# Designing a nanobody against a fucose-specific lectin

The target was a fucose-specific lectin from Dothideomycetes.

Target sequence: MGATKIRTVESTGVKLAEKCKEITKYDCSEPTWTTHQDRDEIAPPAGTVAIVVDLRNAWGSIRIYQTQNDDYVDMVGMDEKKNLVIVPWQDDWTYLCTGSPQVGCVMKK

Starting nanobody, numbered sequentially along the chain: EVQLVESGGGLVQAGDSLRLSCTASGRTSSISQAAWFRQAPGKEREFVSVIGWSSGSTDYADSVRGRFSISADSAKNTVYLQMNSLKPEDTAVYYCAVKVRIETEDPDFPEYPEHWGQGTQVTVSS

This is the structural model for those sequences.
């Protein structure tokens, strides 16, 4: 959908840390979860190595933009699968929420 | 492979409406999302609208929200963009894109390759 493709991994919740390590190459912390409101725009803390978008129980999505120029990067959450989606993160990104997605920020341990 | 063909562009006056169509052919069985982007001369391509293929959930860029409406007819493998209350600022080449879900040997790592159409010109005169 955008100029940059993000490679993601899906999880039912089992082995989340292992899957996060596979895609980020870091030992991942437990996620710090926030439930967002529609149209919230978030810049995760510096040092965030991944975010986890929880689509298991509620509809929601995020659009990811580069902070400096607002270029569209990708969108997560419009898929019919009801999984956790792990997104390797870059510090110069923000995300914009549709619906009330629950998102967890992950740091390296 | 997936091929996308846009149609419906043209020259219209400010305030007019126009409907774009994008028809997918080829390996279309696992389209997960469809979207419209646009690129005005001298500018970067920008997001316009997206629709989840099966969910029907939609989202829009703020610049078009309330004026444009995206829809899909999965039986025809076609996504539409209804553009109302057009402004000269909407002048651009409009591109259709889809993401296709491909399962891999590891079901936790599906791939979502994207495919783009050739674009259709929309010109809105003042």
């Amino acid at each position: 959908m955008g100029a940059t493709k993000i490679r993601t991994v899906e999880s039912t919740g089992v082995k989340l840390a292992e899957k996060c390590k596979e895609i980020t190459k870091y030992d991942c912390s437990e996620p710090t979860w926030t439930t967002h409101q529609d149209r919230d725009e978030i810049a995760p803390p510096a040092g965030t190595v991944a975010i986890v978008v929880d689509l298991r129980n509620a509809w929601g999505s995020i659009r990811i933009y580069q902070t400096q120029n607002d270029d569209y990067v990708d969108m997560v959450g419009m898929d019919e699968k009801k999984n956790l989606v792990i997104v390797p993160w870059q510090d110069d990104w923000t995300y914009l929420c549709t619906g009330s997605p629950q998102v967890g920020c992950v740091m390296k341990k | 492979e997936v091929q996308l063909v846009e149609s419906g562009g043209g020259l219209v006056q400010a305030g007019d409406s126009l409907r774009l169509s994008c028809t997918a052919s080829g390996r279309t069985s696992s389209i997960s999302q469809a979207a419209w982007f646009r690129q005005a001369p001298g500018k970067e391509r920008e997001f316009v609208s997206v629709i989840g293929w099966s969910s029907g959930s939609t989202d829009y860029a703020d610049s078009v929200r309330g004026r444009f409406s995206i829809s899909a007819d999965s039986a025809k493998n076609t996504v539409y963009l209804q553009m109302n209350s057009l402004k000269p600022e909407d002048t651009a080449v409009y591109y259709c894109a889809v993401k296709v879900r491909i399962e891999t040997e590891d079901p936790d790592f599906p791939e979502y390759p994207e495919h783009w159409g050739q674009g259709t010109q929309v010109t809105v005169s003042s």

All structures and outcomes here are a structural model's predictions, plausible but never measured.

## Salt bridges and the reach of CDR3

The first variant, Q33->I + K99->R + E114->Q, was expected to be a much weaker binder than the starting design, which served as the baseline. In CDR1, Q33 had rested against target M78. In CDR3, K99 had formed a salt bridge with target D74, while E114 only grazed the target's N-terminal end. The variant could not be placed reliably, and no single mutation could be blamed.

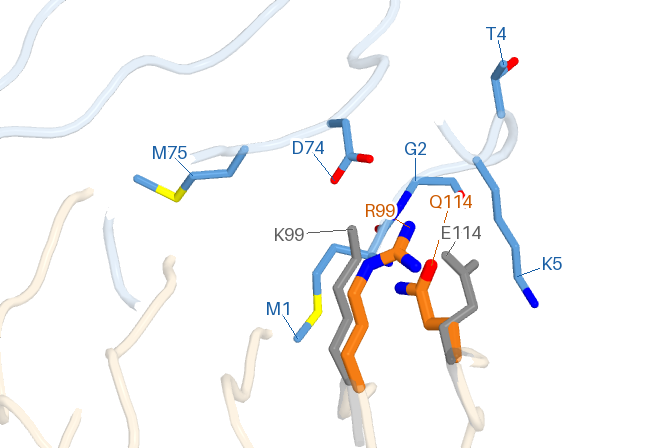
K99->R + E114->Q overlaid on the earlier pose near target M1, K5, D74 and M75, with old side chains gray, new ones orange and target residues blue. In every panel, a dashed line is a polar contact in that particular model; the text goes by what most predictions agree on, which may be fewer bonds.

D59->E, in CDR2, was also expected to give a far weaker binder. The aspartate had made a salt bridge with target R63 and both hydrogen-bonded to and leaned on target T98. With glutamate, no dependable pose emerged. The charge was unchanged, so one extra methylene probably spoiled the fit to these strand residues.

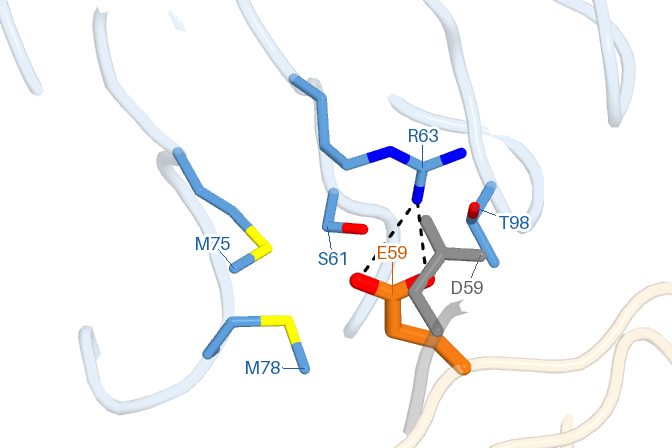
D59->E with target R63, M75, M78 and T98.

With F109->R in CDR3, the nanobody was expected to be a much weaker binder. The phenyl ring had lain against target V9 and the helix residue E22. Arginine might in principle pair with that glutamate, but the variant had no trustworthy pose, suggesting that nonpolar packing mattered more here.

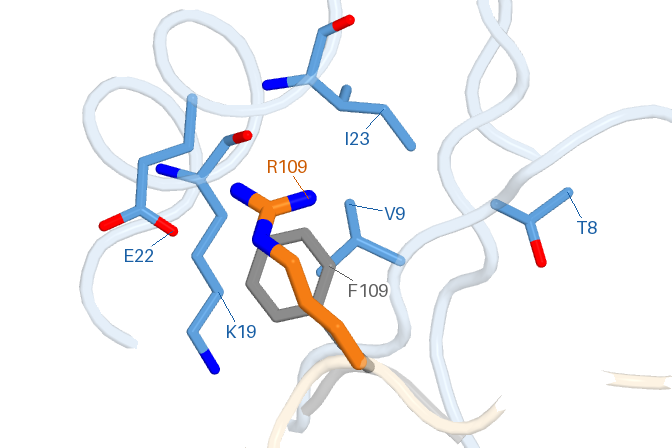
F109->R overlaid on the earlier pose beside target V9, K19, E22 and I23.

A weaker binder was expected from R101->I, also in CDR3. The arginine had bridged to target E10 and pressed against the like-charged target K81. Isoleucine removed both the attraction and the possible repulsion, and left the binding pose uncertain.

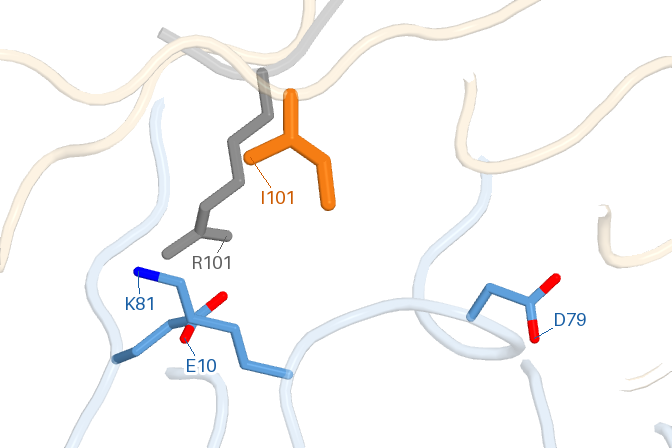
R101->I with target E10, D79 and K81.

## Around the target's M75 and M78

A35->N, in CDR1, was expected to make a stronger binder and became the baseline. Alanine had no consistent contact, whereas asparagine just reached target Y72 and M75. Such light touches hardly explained the gain. The interface also settled differently: binder R101 no longer held a steady contact, and binder F109 now lay on target K19 and I23.

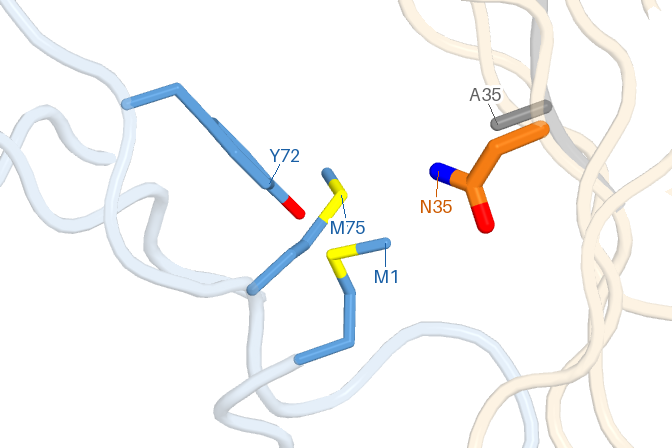
A35->N with target M1, Y72 and M75.

The combination Q33->W + R101->Y + E114->Q was expected to be a weaker binder than this new baseline. Where glutamine had covered only target M78, tryptophan spread along the target from M75 to D79. In CDR3, Y101 brushed target K81 and Q114 brushed target Y72 and D74, while binder S54 gained packing on target E80. These added contacts did not account for the decline.

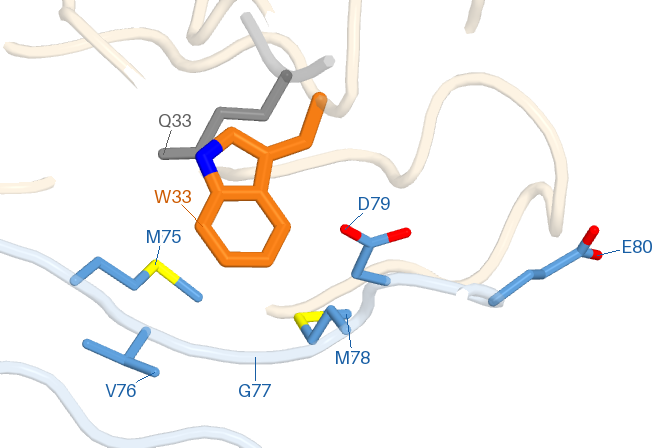
Q33->W along the target stretch from M75 to E80.

For R101->G, the expectation was a far weaker binder. The variant had no reliable pose, although the arginine had lacked a steady partner in the baseline. The contacts offered no explanation, but glycine's flexibility may have loosened CDR3.

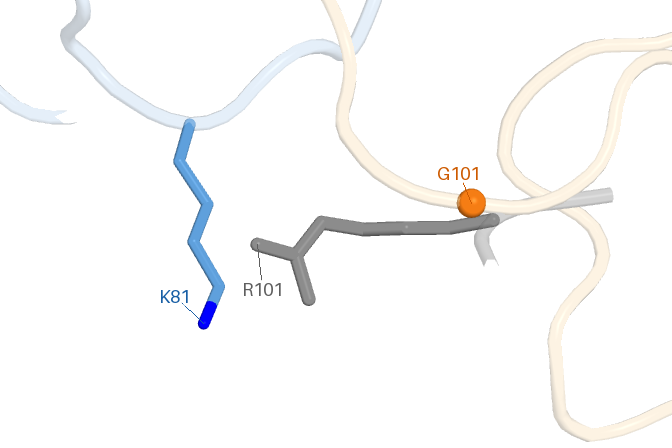
R101->G overlaid on the earlier pose near target K81.

V50->H + S57->I + K99->Y was expected to yield a weaker binder. In CDR2, V50 had packed on both target M75 and M78; histidine kept only M75, though I57 now sat against target W59 and M78, which serine had merely grazed. Y99 traded the lysine's salt bridge to target D74 and hydrogen bond to the target M75 backbone for hydrogen bonds to target Y72 and D74. The pose shifted, and binder D106 moved away from the like-charged target E22. Losing the salt bridge was a plausible cost, but it was not tested alone.

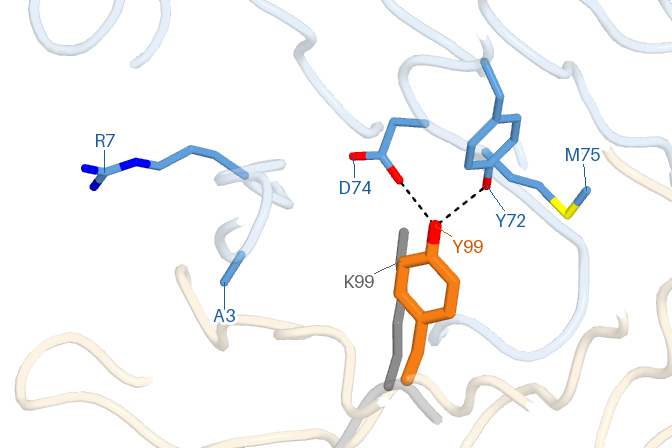
K99->Y with target R7, Y72, D74 and M75.

## CDR2 beside the target's M78 loop

G52->L was expected to produce a much weaker binder. This CDR2 glycine had sat just within reach of target M78 and D79, and leucine left no credible pose. A glycine can look like an empty space to fill, but here there was probably little room, or the loop needed glycine's backbone freedom.

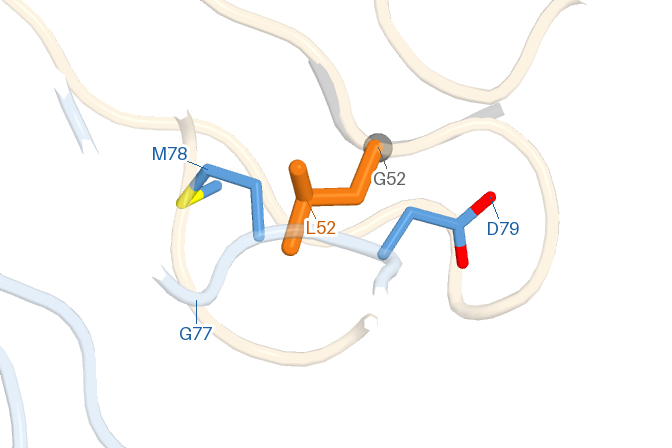
G52->L overlaid on the earlier pose beside target G77, M78 and D79.

G52->N + S54->I + T58->S, all in CDR2, was expected to be a weaker binder. Asparagine did find a place, packing on target M78 and hydrogen-bonding to its backbone. However, the hydrogen bonds from S54 to target D79 disappeared, and I54 only skimmed target E80. Position 58 swapped a faint touch on target M78 for one on target W59. The lost polar contacts may have outweighed the new ones.

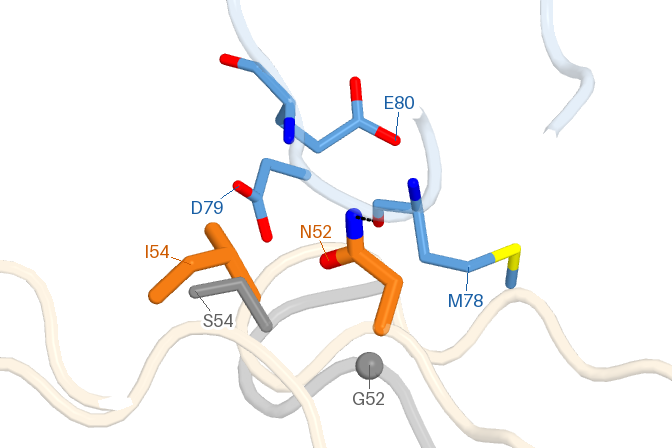
G52->N + S54->I with target M78, D79 and E80.

The single mutation G52->F was expected to leave a far weaker binder. Aromatic rings often pack well on methionine, yet glycine's light contact with target M78 and D79 gave way to no convincing pose. As with leucine, bulk seemed the likely problem.

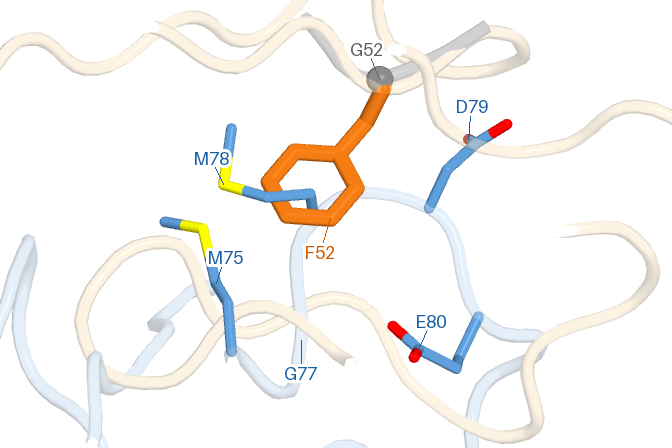
G52->F overlaid on the earlier pose near target M75, M78, D79 and E80.

A much weaker binder was likewise expected from G52->Y + T58->V + D59->N, which could not be positioned with confidence. It put another large ring beside target M78, removed the hydroxyl from a threonine that grazed that methionine, and neutralized the partner of target R63. Either the bulk or the lost charge could have been enough.

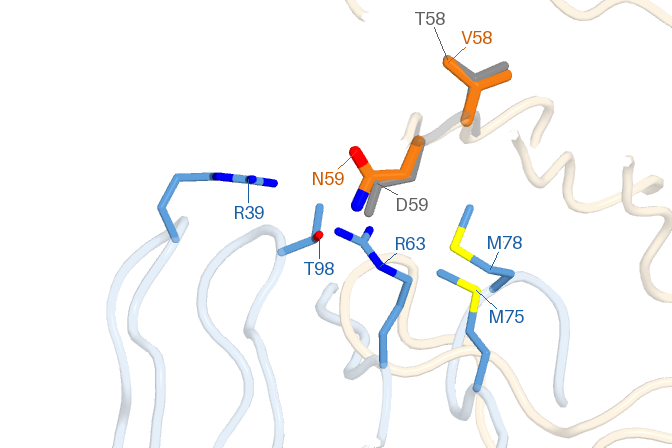
T58->V + D59->N overlaid on the earlier pose with target R39, R63, M78 and T98.

## The loops and helix flanking the central strands

S32->D + S55->T + F109->E was expected to be a weaker binder. In CDR1, S32 had only brushed target D79; aspartate bridged to target K81 but sat near D79's like charge. In CDR2, T55 kept serine's hydrogen bonds to the target loop and added packing and another hydrogen bond on target D79. E109 bridged to target K19, but lost the phenylalanine's packing on target I23 and approached the acidic target E22, from which binder D106 withdrew. Each new salt bridge thus came with a repulsion, which may have cancelled its value.

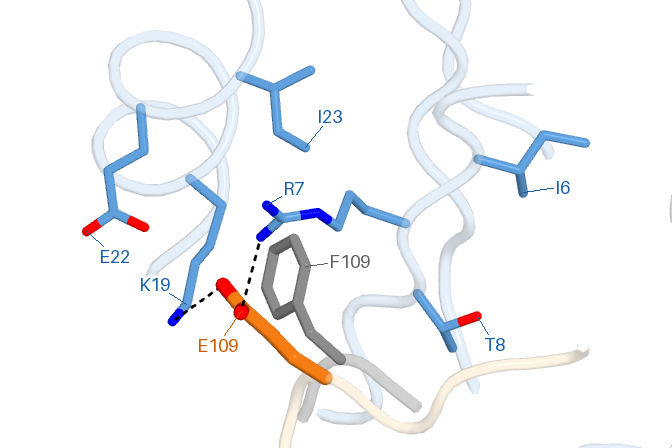
F109->E with target T8, K19, E22 and I23.

With G52->N + S57->T + D59->E, a far weaker binder was expected, and no reliable pose was found. The glycine and serine had touched the target only lightly, around M78, while binder D59 had held target R63 and T98. Since D59->E had been similarly damaging alone, it was the leading suspect.

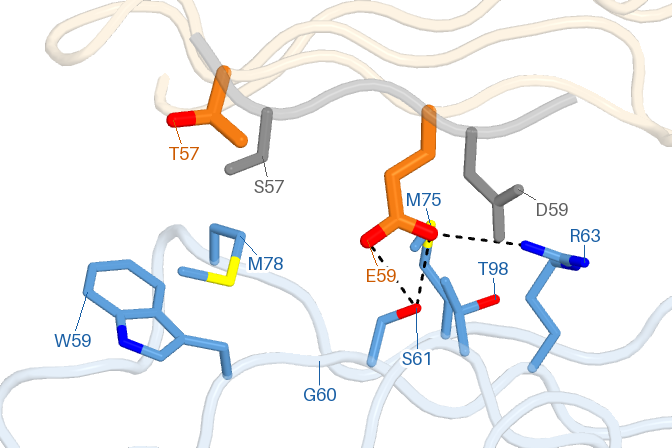
S57->T + D59->E with target W59, R63, M78 and T98.

D108->E, in CDR3, was expected to be about as strong a binder as the baseline, which stayed in place. Aspartate had packed on target K19, whereas glutamate skimmed target V9, E10 and S11. Binder S55 also gained a hydrogen bond to target D79. The same lengthening that had been costly at binder position 59 was tolerated here.

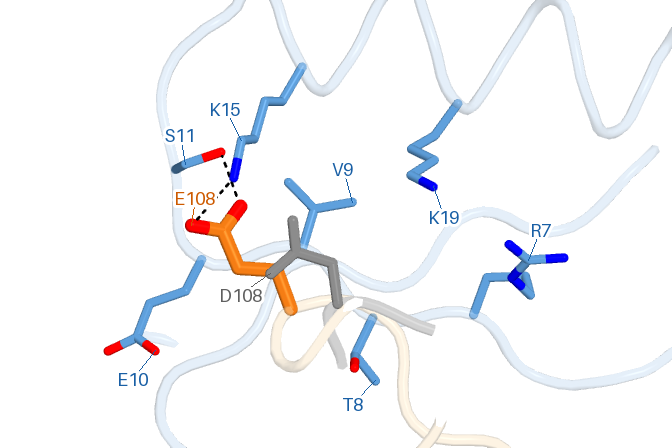
D108->E with target V9, E10, S11 and K19.

R101->E was expected to give a much weaker binder. An acid might seem to suit the nearby target K81, but target D79 lies in the same loop, and the variant had no dependable pose. As the baseline arginine had no steady contact to lose, the cause remained unclear.

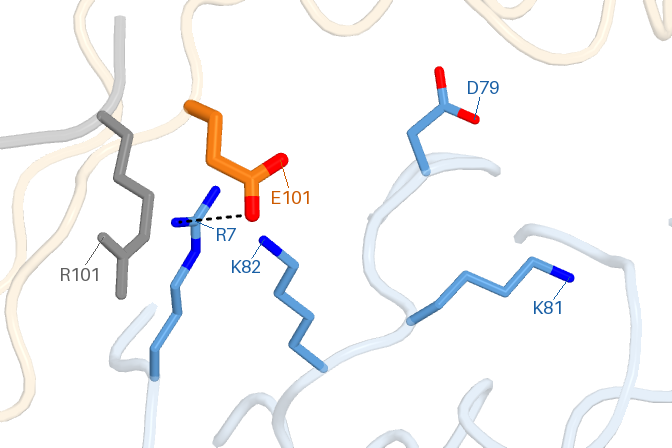
R101->E with target R7, D79, K81 and K82.

## CDR1 and the target's D79

After S32->E, the nanobody was expected to be neither a stronger nor a weaker binder, and the baseline was kept. Glutamate replaced serine's faint contact with target D79 by a salt bridge to target K81. Binder S55 gained a hydrogen bond to target D79, and the backbone of binder Y112 gained one to target T4. Charged groups must shed water to pair, which may be why the new bridge brought no net benefit.

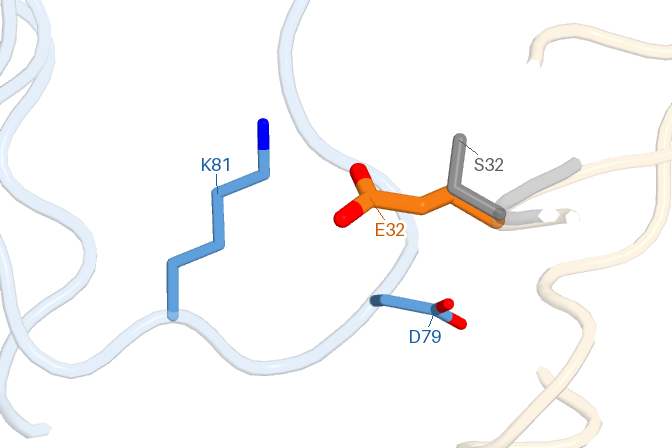
S32->E with target D79 and K81.

Q33->W + S57->K + R101->Y was expected to be a stronger binder, and all three mutations joined A35->N in the baseline. Tryptophan extended glutamine's packing on target M78 to target M75 and D79. Lysine, whose long aliphatic stem suits an aromatic face, lay against target W59, which serine had only grazed. Y101, like the arginine, had no steady contact. The same W33 and Y101 had appeared in a variant predicted to be weaker, so gaining S57->K, omitting E114->Q, or both made the difference.

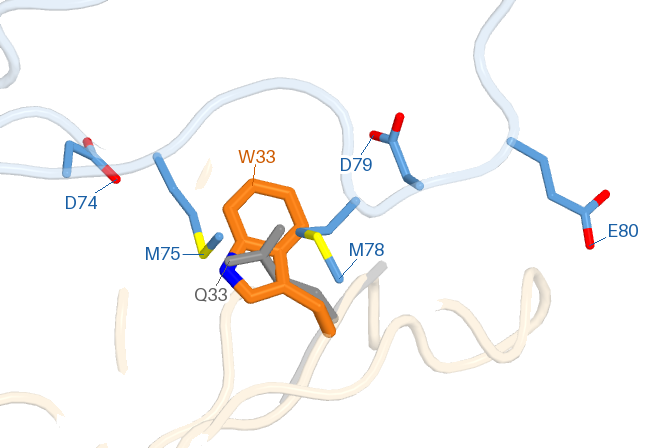
Q33->W with target D74, M75, M78, D79 and E80.

S32->A was expected to make a stronger binder still, and it was carried forward. Serine had brushed target D79, and alanine touched target M78 and D79 just as lightly. Elsewhere, binder Y112 gained packing on target D79, while binder S55 lost its hydrogen bond to the target M78 backbone. Removing the hydroxyl may have let neighboring residues settle, since alanine's own contacts explained little.

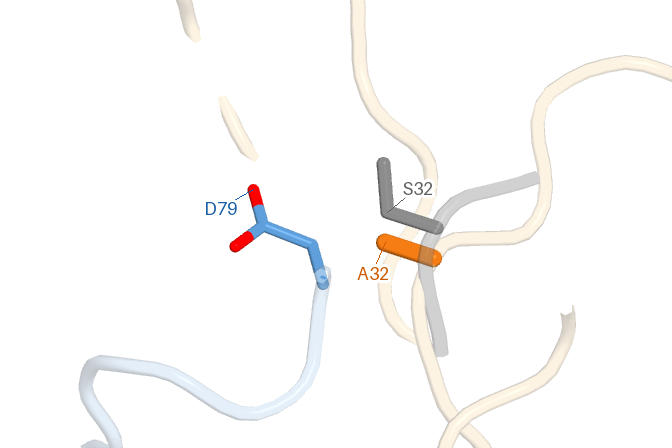
S32->A beside target D79.

The best design overall carried S32->A + Q33->W + A35->N + S57->K + R101->Y. It was expected to be a far stronger binder than the start, and its interface was predicted with confidence.

Final sequence: EVQLVESGGGLVQAGDSLRLSCTASGRTSSIAWANWFRQAPGKEREFVSVIGWSSGKTDYADSVRGRFSISADSAKNTVYLQMNSLKPEDTAVYYCAVKVYIETEDPDFPEYPEHWGQGTQVTVSS

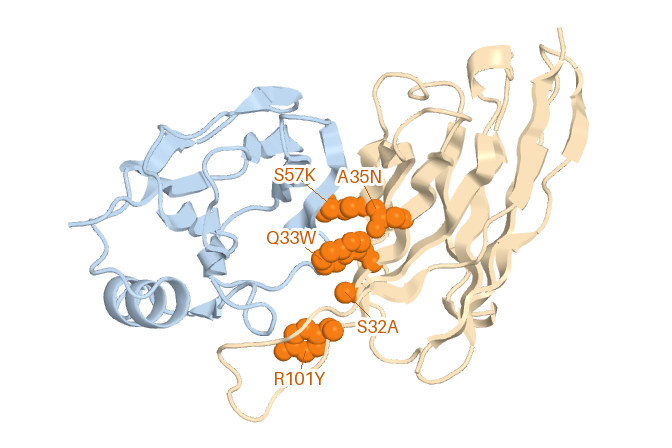
The whole final complex, with the target pale blue, the binder pale orange and side chains that differ from the start as orange spheres.

## What this target wants from a binder

The predictions favored nonpolar cover over the target's strands and adjoining loop. Binder W33 and V50 lay on target M75 and M78, framework F37 and F47 on target Y72, and K57 on target W59, although W33 and K57 were never tested singly. Alanine was favored at binder position 32 and asparagine at 35, despite their scant contacts.

Among charged residues, the clearest preference was for aspartate at binder position 59, fitted to target R63 and T98. Binder K99, paired with target D74, was worth keeping too, though it was only ever changed in combinations. In CDR3, the best design had F109 against target T8, E22 and I23, P110 on target V9, and Y112 on target R7 and D79. Position 108 accepted either acid, with the retained aspartate bridging to target K19. Position 101 accommodated arginine or, in combination, tyrosine, which finally packed on target K81.

The predictions argued against bulk at binder position 52, a longer acid at 59, a charged replacement for F109, and isoleucine, glycine or glutamate at 101. They also gave no reason to add a salt bridge for its own sake, particularly where the target placed an acid beside the intended lysine partner.